Side-chain swaps in a minibinder against a DUF3303 domain-containing protein

The target is a DUF3303 domain-containing protein from the Terrabacteria group.

Target sequence: MIVHYMFQIHPDQKERAKDELRRLKTVVQKHGGRNFKYYASTTSGTPNRLFIYEIDKLAHFDTLSTDPDFRAVKLDSLYTDATGTTWAEVPL

Starting binder sequence: DFEKVEELIRILERMVGNPGPTFLDIIDIAIVLRILFSFIMGSPELRKKYKDQFKKLLKIVYKSVMANPEPSPSIKERFERMFKSMLKELDKQ

In silico complex, binder last:
Amino acid sequence: MIVHYMFQIHPDQKERAKDELRRLKTVVQKHGGRNFKYYASTTSGTPNRLFIYEIDKLAHFDTLSTDPDFRAVKLDSLYTDATGTTWAEVPL
Amino acid sequence: DFEKVEELIRILERMVGNPGPTFLDIIDIAIVLRILFSFIMGSPELRKKYKDQFKKLLKIVYKSVMANPEPSPSIKERFERMFKSMLKELDKQ
């Protein structure tokens, strides 16, 4: 299953956002996240940042939410909007 | 899918039971709610069994999310739209 965060990062905060997303990656890895990707939009679109990883178990969301390191990630002041979704692979 | 619905209910209850959810928690809570809603609404049997329990849980989750001062207004607005949409669909059944 793919977890897909979409952020609209404030234009002057991209280095701070990258630092906070490294912290997020570390705690997500501790709770079974793998195959991390971080993309910047090449067009002035919305969202302007994608943070994507893979999980095997829905219990990931429970264990992640209880970890103080997850609560320590401070992205709220660095974006104007954020959302998330998940994707399941459909075999071709 | 009975087992998946029960698992998702437990996950959501634990996520909401944590002190003061962060903005990332609210995004993840919305993800889990949408997955759970998709399972329940995808089966007449699951709707019949879980409709009332999910509706109660959804209201508890909404109250918890909206009480948190930390998240930006845009995140709370997205959550409120999702909440209202889900209630509308549940009330059609």

Every gain, loss and tie described here is a computational estimate, and the structures are likewise modelled rather than measured.

Trial 1 makes the swaps N18T and F23R in the starting design, which serves as the reference. Binder loop residue N18 hydrogen-bonds to target S65, while F23 in helix 2 rests against target L75, D76 and Y79. With both swaps in place, predicted binding is about the same as for the reference. T18 only grazes the target, and R23 loses L75 but keeps Y79 and hydrogen-bonds to D76, which may compensate. Neither swap is kept.

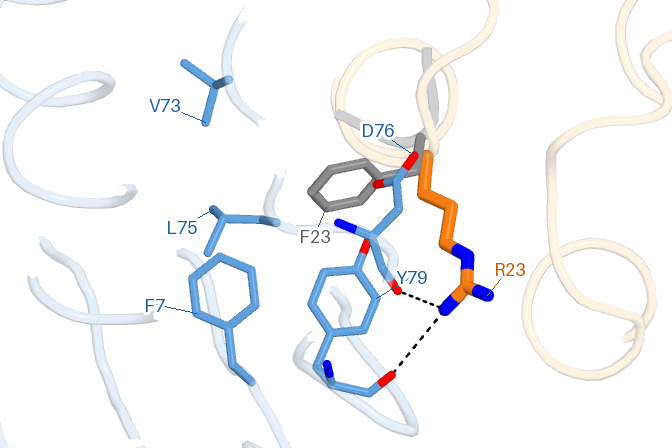
F23R near target L75, D76 and Y79, with the old side chain gray, the new one orange and target residues blue. Here and below, any dashes link polar atoms that lie close in one sampled model; the text goes by what most predictions agree on, which may be fewer bonds.

Trial 2 pairs I11Y in helix 1 with V32F in helix 2. I11 touches target L58 and D62, and V32 touches target F61. In predicted binding, the reference has a large advantage over this variant. Y11 trades L58 for target A59, F32 reaches L58, and binder R14 no longer lies against D62. The rings may be too bulky for these sites.

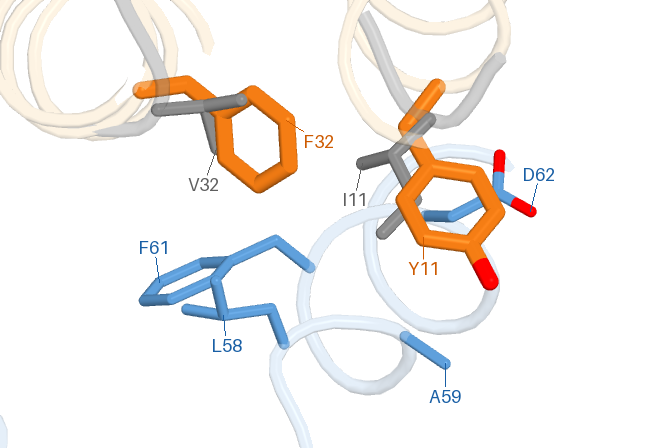
I11Y and V32F beside target L58, A59, F61 and D62.

Trial 3 combines I27L, D28T and R78K. In helix 2, I27 touches target Y5 and A82, and D28 hydrogen-bonds to Y5 and contacts target F61; in helix 4, R78 forms a salt bridge with target D81. The combination is worth a look because it impairs predicted binding. L27 and K78 preserve their predecessors' contacts, whereas T28 loses Y5. Threonine is probably too short for that hydrogen bond, although its effect is not isolated.

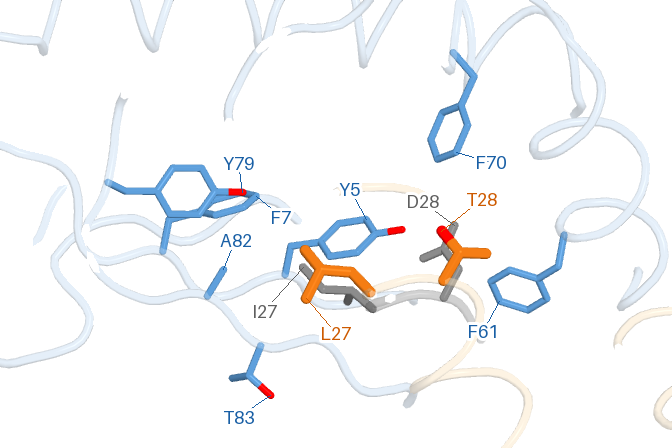
I27L and D28T beside target Y5, F61, A82 and T83.

Trial 4 introduces L8M and G20P. L8 in helix 1 touches target L58, and loop residue G20 has no lasting contact. In this variant, modelled recognition of the target roughly equals that of the reference, which is retained. M8 still meets L58, as suits another flexible hydrophobic side chain. The P20 backbone hydrogen-bonds to target R71, perhaps offsetting lost bonding between binder N18 and target S65.

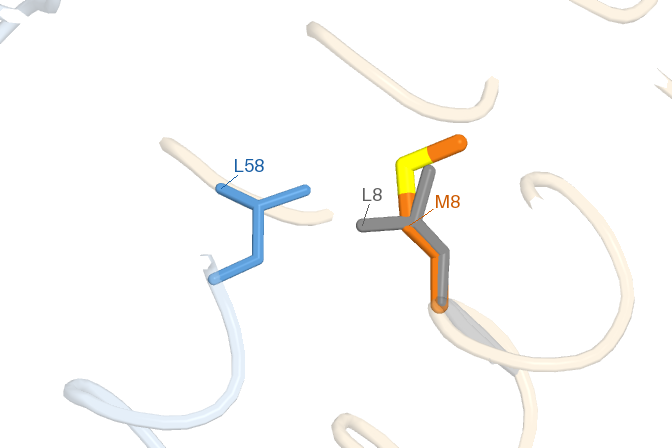
L8M beside target L58.

Trial 5 makes E7D, I27Y and S74Y. E7 in helix 1 skims target A59, I27 lies on target Y5 and A82, and S74 in helix 4 hydrogen-bonds to target T80 and D81. Against the reference, the computed binding verdict is strongly unfavorable. Y27 leaves Y5 and hydrogen-bonds to target Y79, Y74 loses the serine's bonds, and D7 makes no persistent contact. Either tyrosine may be too large for its site.

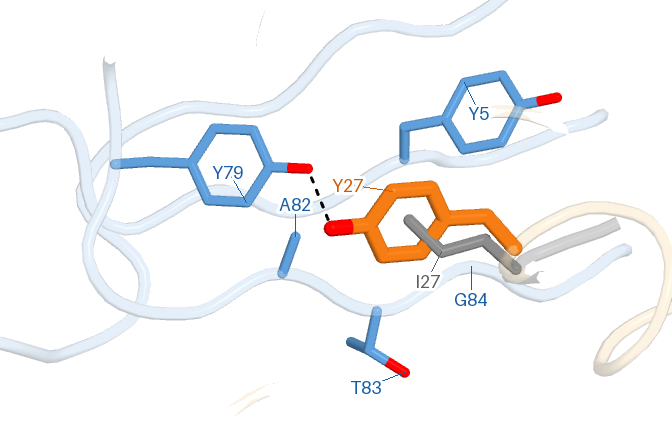
I27Y among target Y5, Y79, A82 and T83.

Trial 6 places E7P, L8K and R14H in helix 1. E7 lies near target A59, L8 contacts target L58, and R14 forms a salt bridge with target D62. Judged against the reference, these swaps confer greatly diminished predicted binding. No reliable bound arrangement emerges, so new contacts are unknown. Proline could disturb the helix, and histidine is a shorter, mostly neutral substitute for arginine.

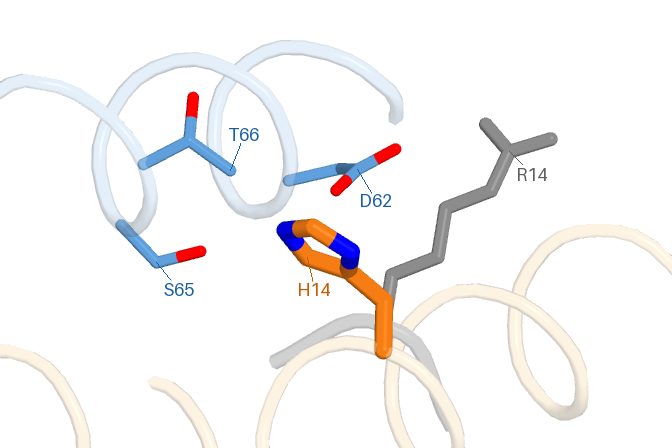
R14H near target D62, S65 and T66, with the variant superimposed on the reference pose.

Trial 7 places L24F, D28E and I31Y in helix 2. Binder L24 nestles among the target's F7, L24, F70, V73 and L75, D28 bonds to target Y5, and I31 touches target F61, G84 and T85. With these swaps in place, predicted binding is far weaker than for the reference. The binder cannot be placed reliably. All three side chains grow, so crowding is a plausible cause.

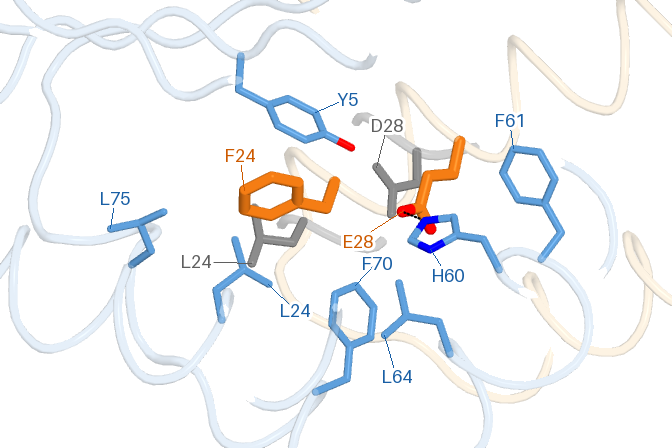
Binder L24F and D28E among target Y5, L24, F61, F70 and L75.

Trial 8 combines R14Y, F23H and I31R. R14 pairs with target D62, F23 contacts target L75, D76 and Y79, and I31 covers target F61, G84 and T85. Between variant and reference, predicted binding heavily favors the reference. The bound geometry is uncertain, but removing a salt bridge and putting polar groups at hydrophobic contacts could both be costly.

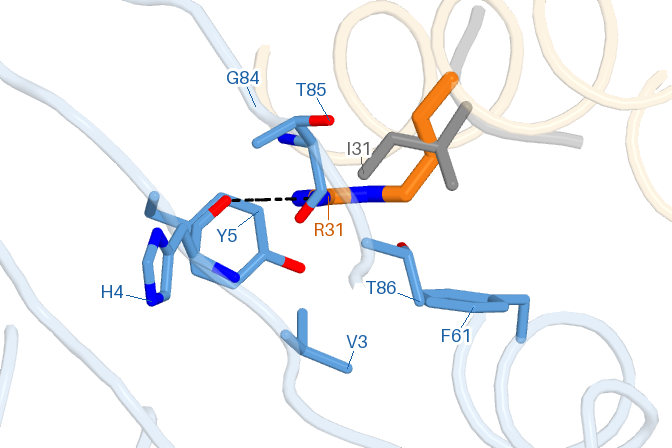
I31R near target Y5, F61, G84 and T85.

Trial 9 makes N18E, L24M and I31E. N18 bonds to target S65, binder L24 occupies the hydrophobic pocket around target F7 and F70, and I31 adjoins target F61. This set merits attention because it severely impairs predicted binding. No dependable structure is available to explain the loss. One possibility is that glutamate at 31 is poorly tolerated beside the nonpolar F61 ring.

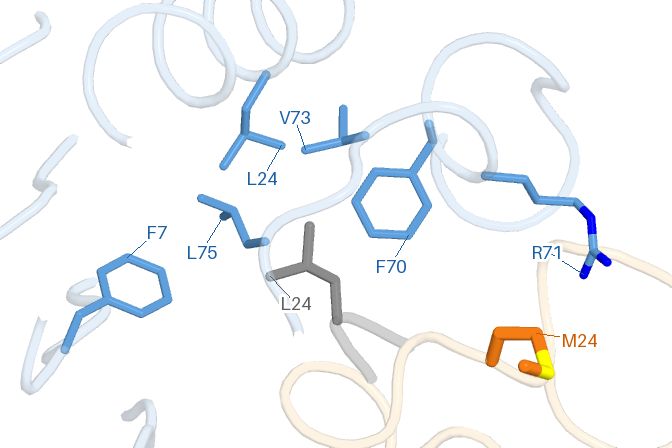
Binder L24M near target F7, L24, F70 and L75, with the variant superimposed on the reference pose.

Trial 10 introduces N18T, I31N and R34L. N18 bonds to target S65, I31 meets target F61, G84 and T85, and R34 in helix 2 hydrogen-bonds to the G84 backbone. In this variant, predicted recognition is much poorer than in the reference. Its contacts cannot be assigned with confidence. Asparagine offers less nonpolar surface at 31, and a leucine side chain cannot supply the arginine's hydrogen bond, so either may contribute.

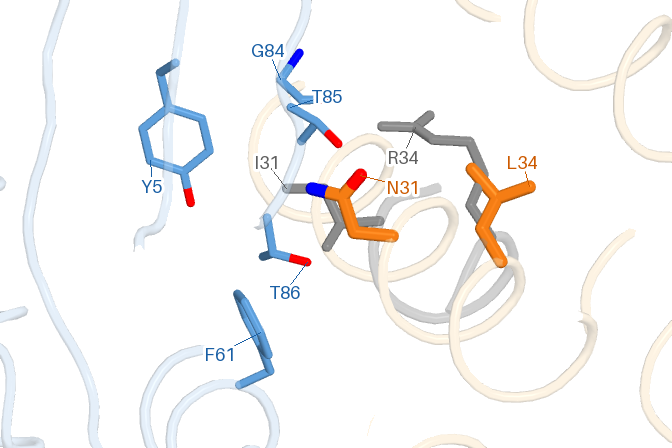
I31N and R34L near target F61, G84 and T85.

Trial 11 pairs F23M with I75V. F23 touches target L75, D76 and Y79, and binder I75 in helix 4 also touches Y79. For this pair, the computed binding verdict is neutral, and the reference stands. M23 keeps D76 and Y79 and exchanges L75 for target A82, while V75 largely withdraws from the target. Methionine appears to be an adequate hydrophobic replacement for the ring.

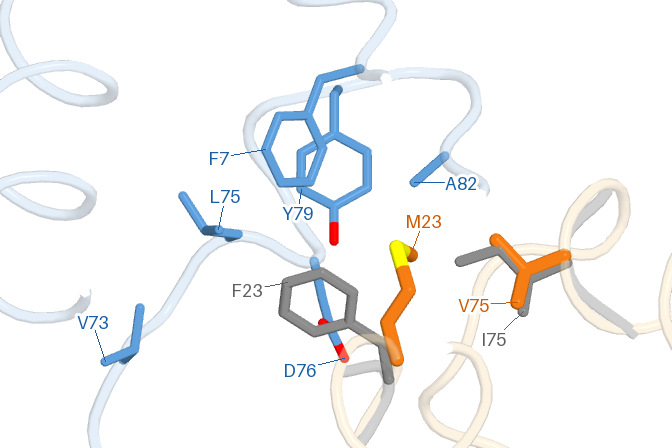
F23M and I75V beside target L75, D76, Y79 and A82.

Trial 12 makes I11Q, I27T and R34I. I11 contacts target L58 and D62, I27 contacts target Y5 and A82, and R34 bonds to target G84. Judged against the reference, the swaps confer sharply reduced predicted binding. The variant has no trustworthy placement on the target. Weaker hydrophobic contact at 11 and 27, or removal of the hydrogen-bond donor at 34, could be responsible.

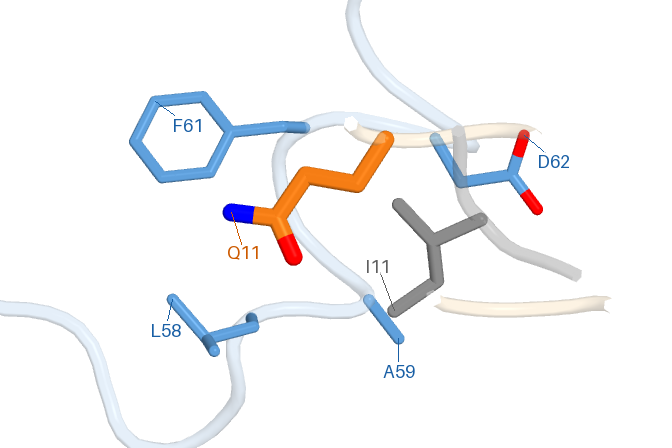
I11Q near target L58, A59, F61 and D62.

Trial 13 pairs I31S with P71R. I31 sits against target F61, G84 and T85, while loop residue P71 just brushes target D76. With these swaps in place, predicted binding is weaker than for the reference. S31 loses F61 and only skims target T85 and T86, and binder R71 finds no stable partner. Serine probably leaves the isoleucine's site underfilled, although replacing the proline may also matter.

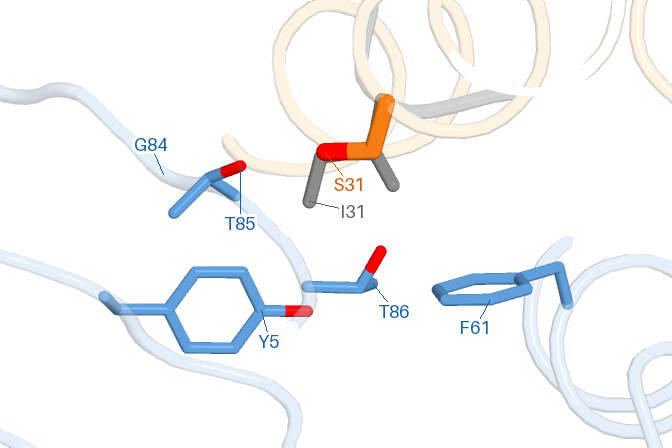
I31S near target F61, G84, T85 and T86.

Trial 14 introduces L8A and D25Q. L8 touches target L58, and D25 in helix 2 touches target F70. In predicted binding, the advantage goes to the variant, which becomes the reference. Q25 keeps F70 and hydrogen-bonds to target R71 and the backbone of target S65, while binder N18 gives up its bonds to S65. A8 scarcely reaches L58. The longer reach of glutamine, whose amide both donates and accepts hydrogen bonds, could explain the gain, but neither swap is tested alone.

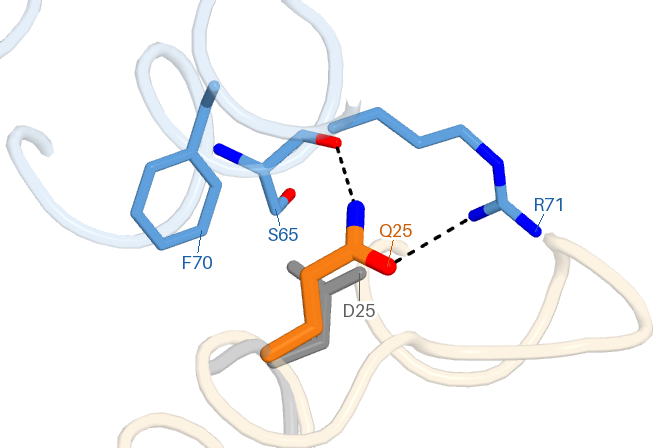
D25Q beside target S65, F70 and R71.

Trial 15 adds F23M and D28S to this new reference. Here F23 touches target F7, L75, D76, Y79 and A82, and D28 bonds to target Y5 and contacts target F61. The pair is instructive because it impairs predicted binding. M23 retains most of its neighbors but loses F7, and S28 makes only glancing contacts. As with threonine earlier, a side chain too short to bond to Y5 is a likely contributor. Neither swap is kept.

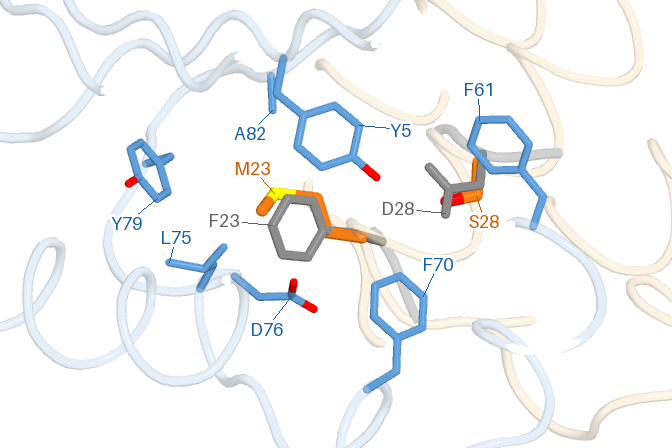
F23M and D28S among target Y5, F61, L75, D76 and Y79.

Trial 16 combines F23M, Q25Y and D28N. F23 lies among target F7, L75, D76, Y79 and A82, Q25 bonds to target S65 and R71, and D28 bonds to target Y5. In this variant, predicted recognition is improved over the reference, and all three swaps are kept. M23 holds the phenylalanine's contacts and hydrogen-bonds through its backbone to D76. Y25 rests on S65 without the glutamine's hydrogen bonds, while the backbone of binder N18 now bonds to R71. N28 preserves the Y5 bond and the contact with target F61. A neutral amide may be easier to bury there than a carboxylate, but the gain cannot be assigned to one swap.

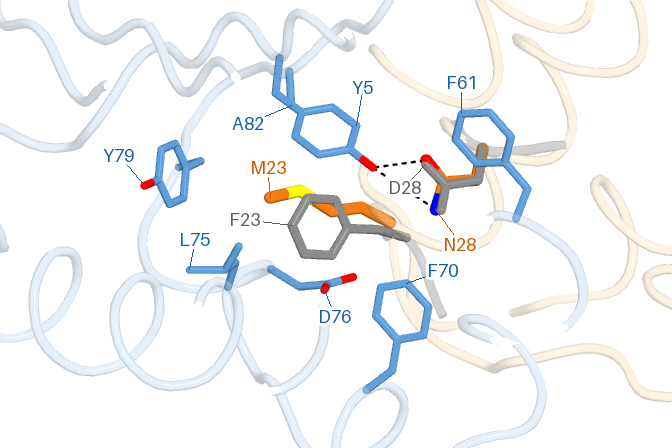
F23M and D28N among target Y5, F61, L75, D76 and Y79.

The trial 16 variant is the best design by predicted binding, and differs from the start by L8A, F23M, D25Y and D28N.

Final binder sequence: DFEKVEEAIRILERMVGNPGPTMLYIINIAIVLRILFSFIMGSPELRKKYKDQFKKLLKIVYKSVMANPEPSPSIKERFERMFKSMLKELDKQ

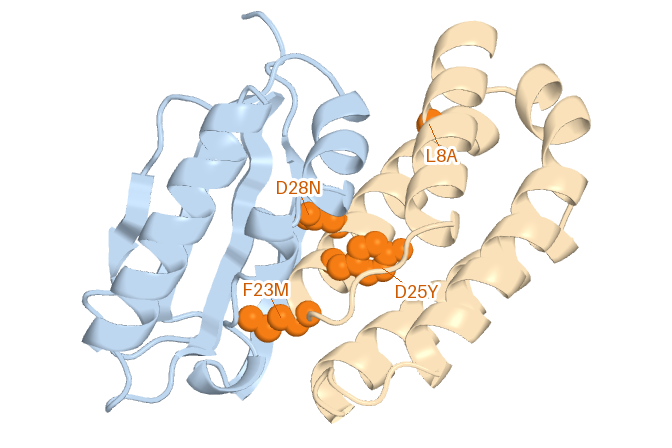
The final complex, with the target pale blue, the binder pale orange and side chains that differ from the start as orange spheres.

The predictions favor an interface carried by binder helix 2, although every preference is inferred from combined swaps. They favor leucine at 24 in the pocket around target F7, F70 and L75, and medium-sized aliphatic residues at 27, 31 and 32 over target Y5, F61 and the A82 to T85 strand. Position 23 accepts methionine or phenylalanine and also tolerates arginine. Position 28 suits asparagine or aspartate, which hydrogen-bond to target Y5, and both improved designs carry a larger, neutral residue at 25 that reaches target S65.

Around this core, the favored designs retain I11 against target L58, salt bridges from R14 and R78 to target D62 and D81, and hydrogen bonds from R34 and S74 to target G84 and D81, whereas position 8 can be small. The predictions disfavor combinations that put aromatic rings at 11, 24, 27, 32 or 74, place serine, threonine or glutamate at 28, or remove arginine from 14 or 34. Every variant with a polar, charged or aromatic replacement for I31 is predicted to bind more weakly.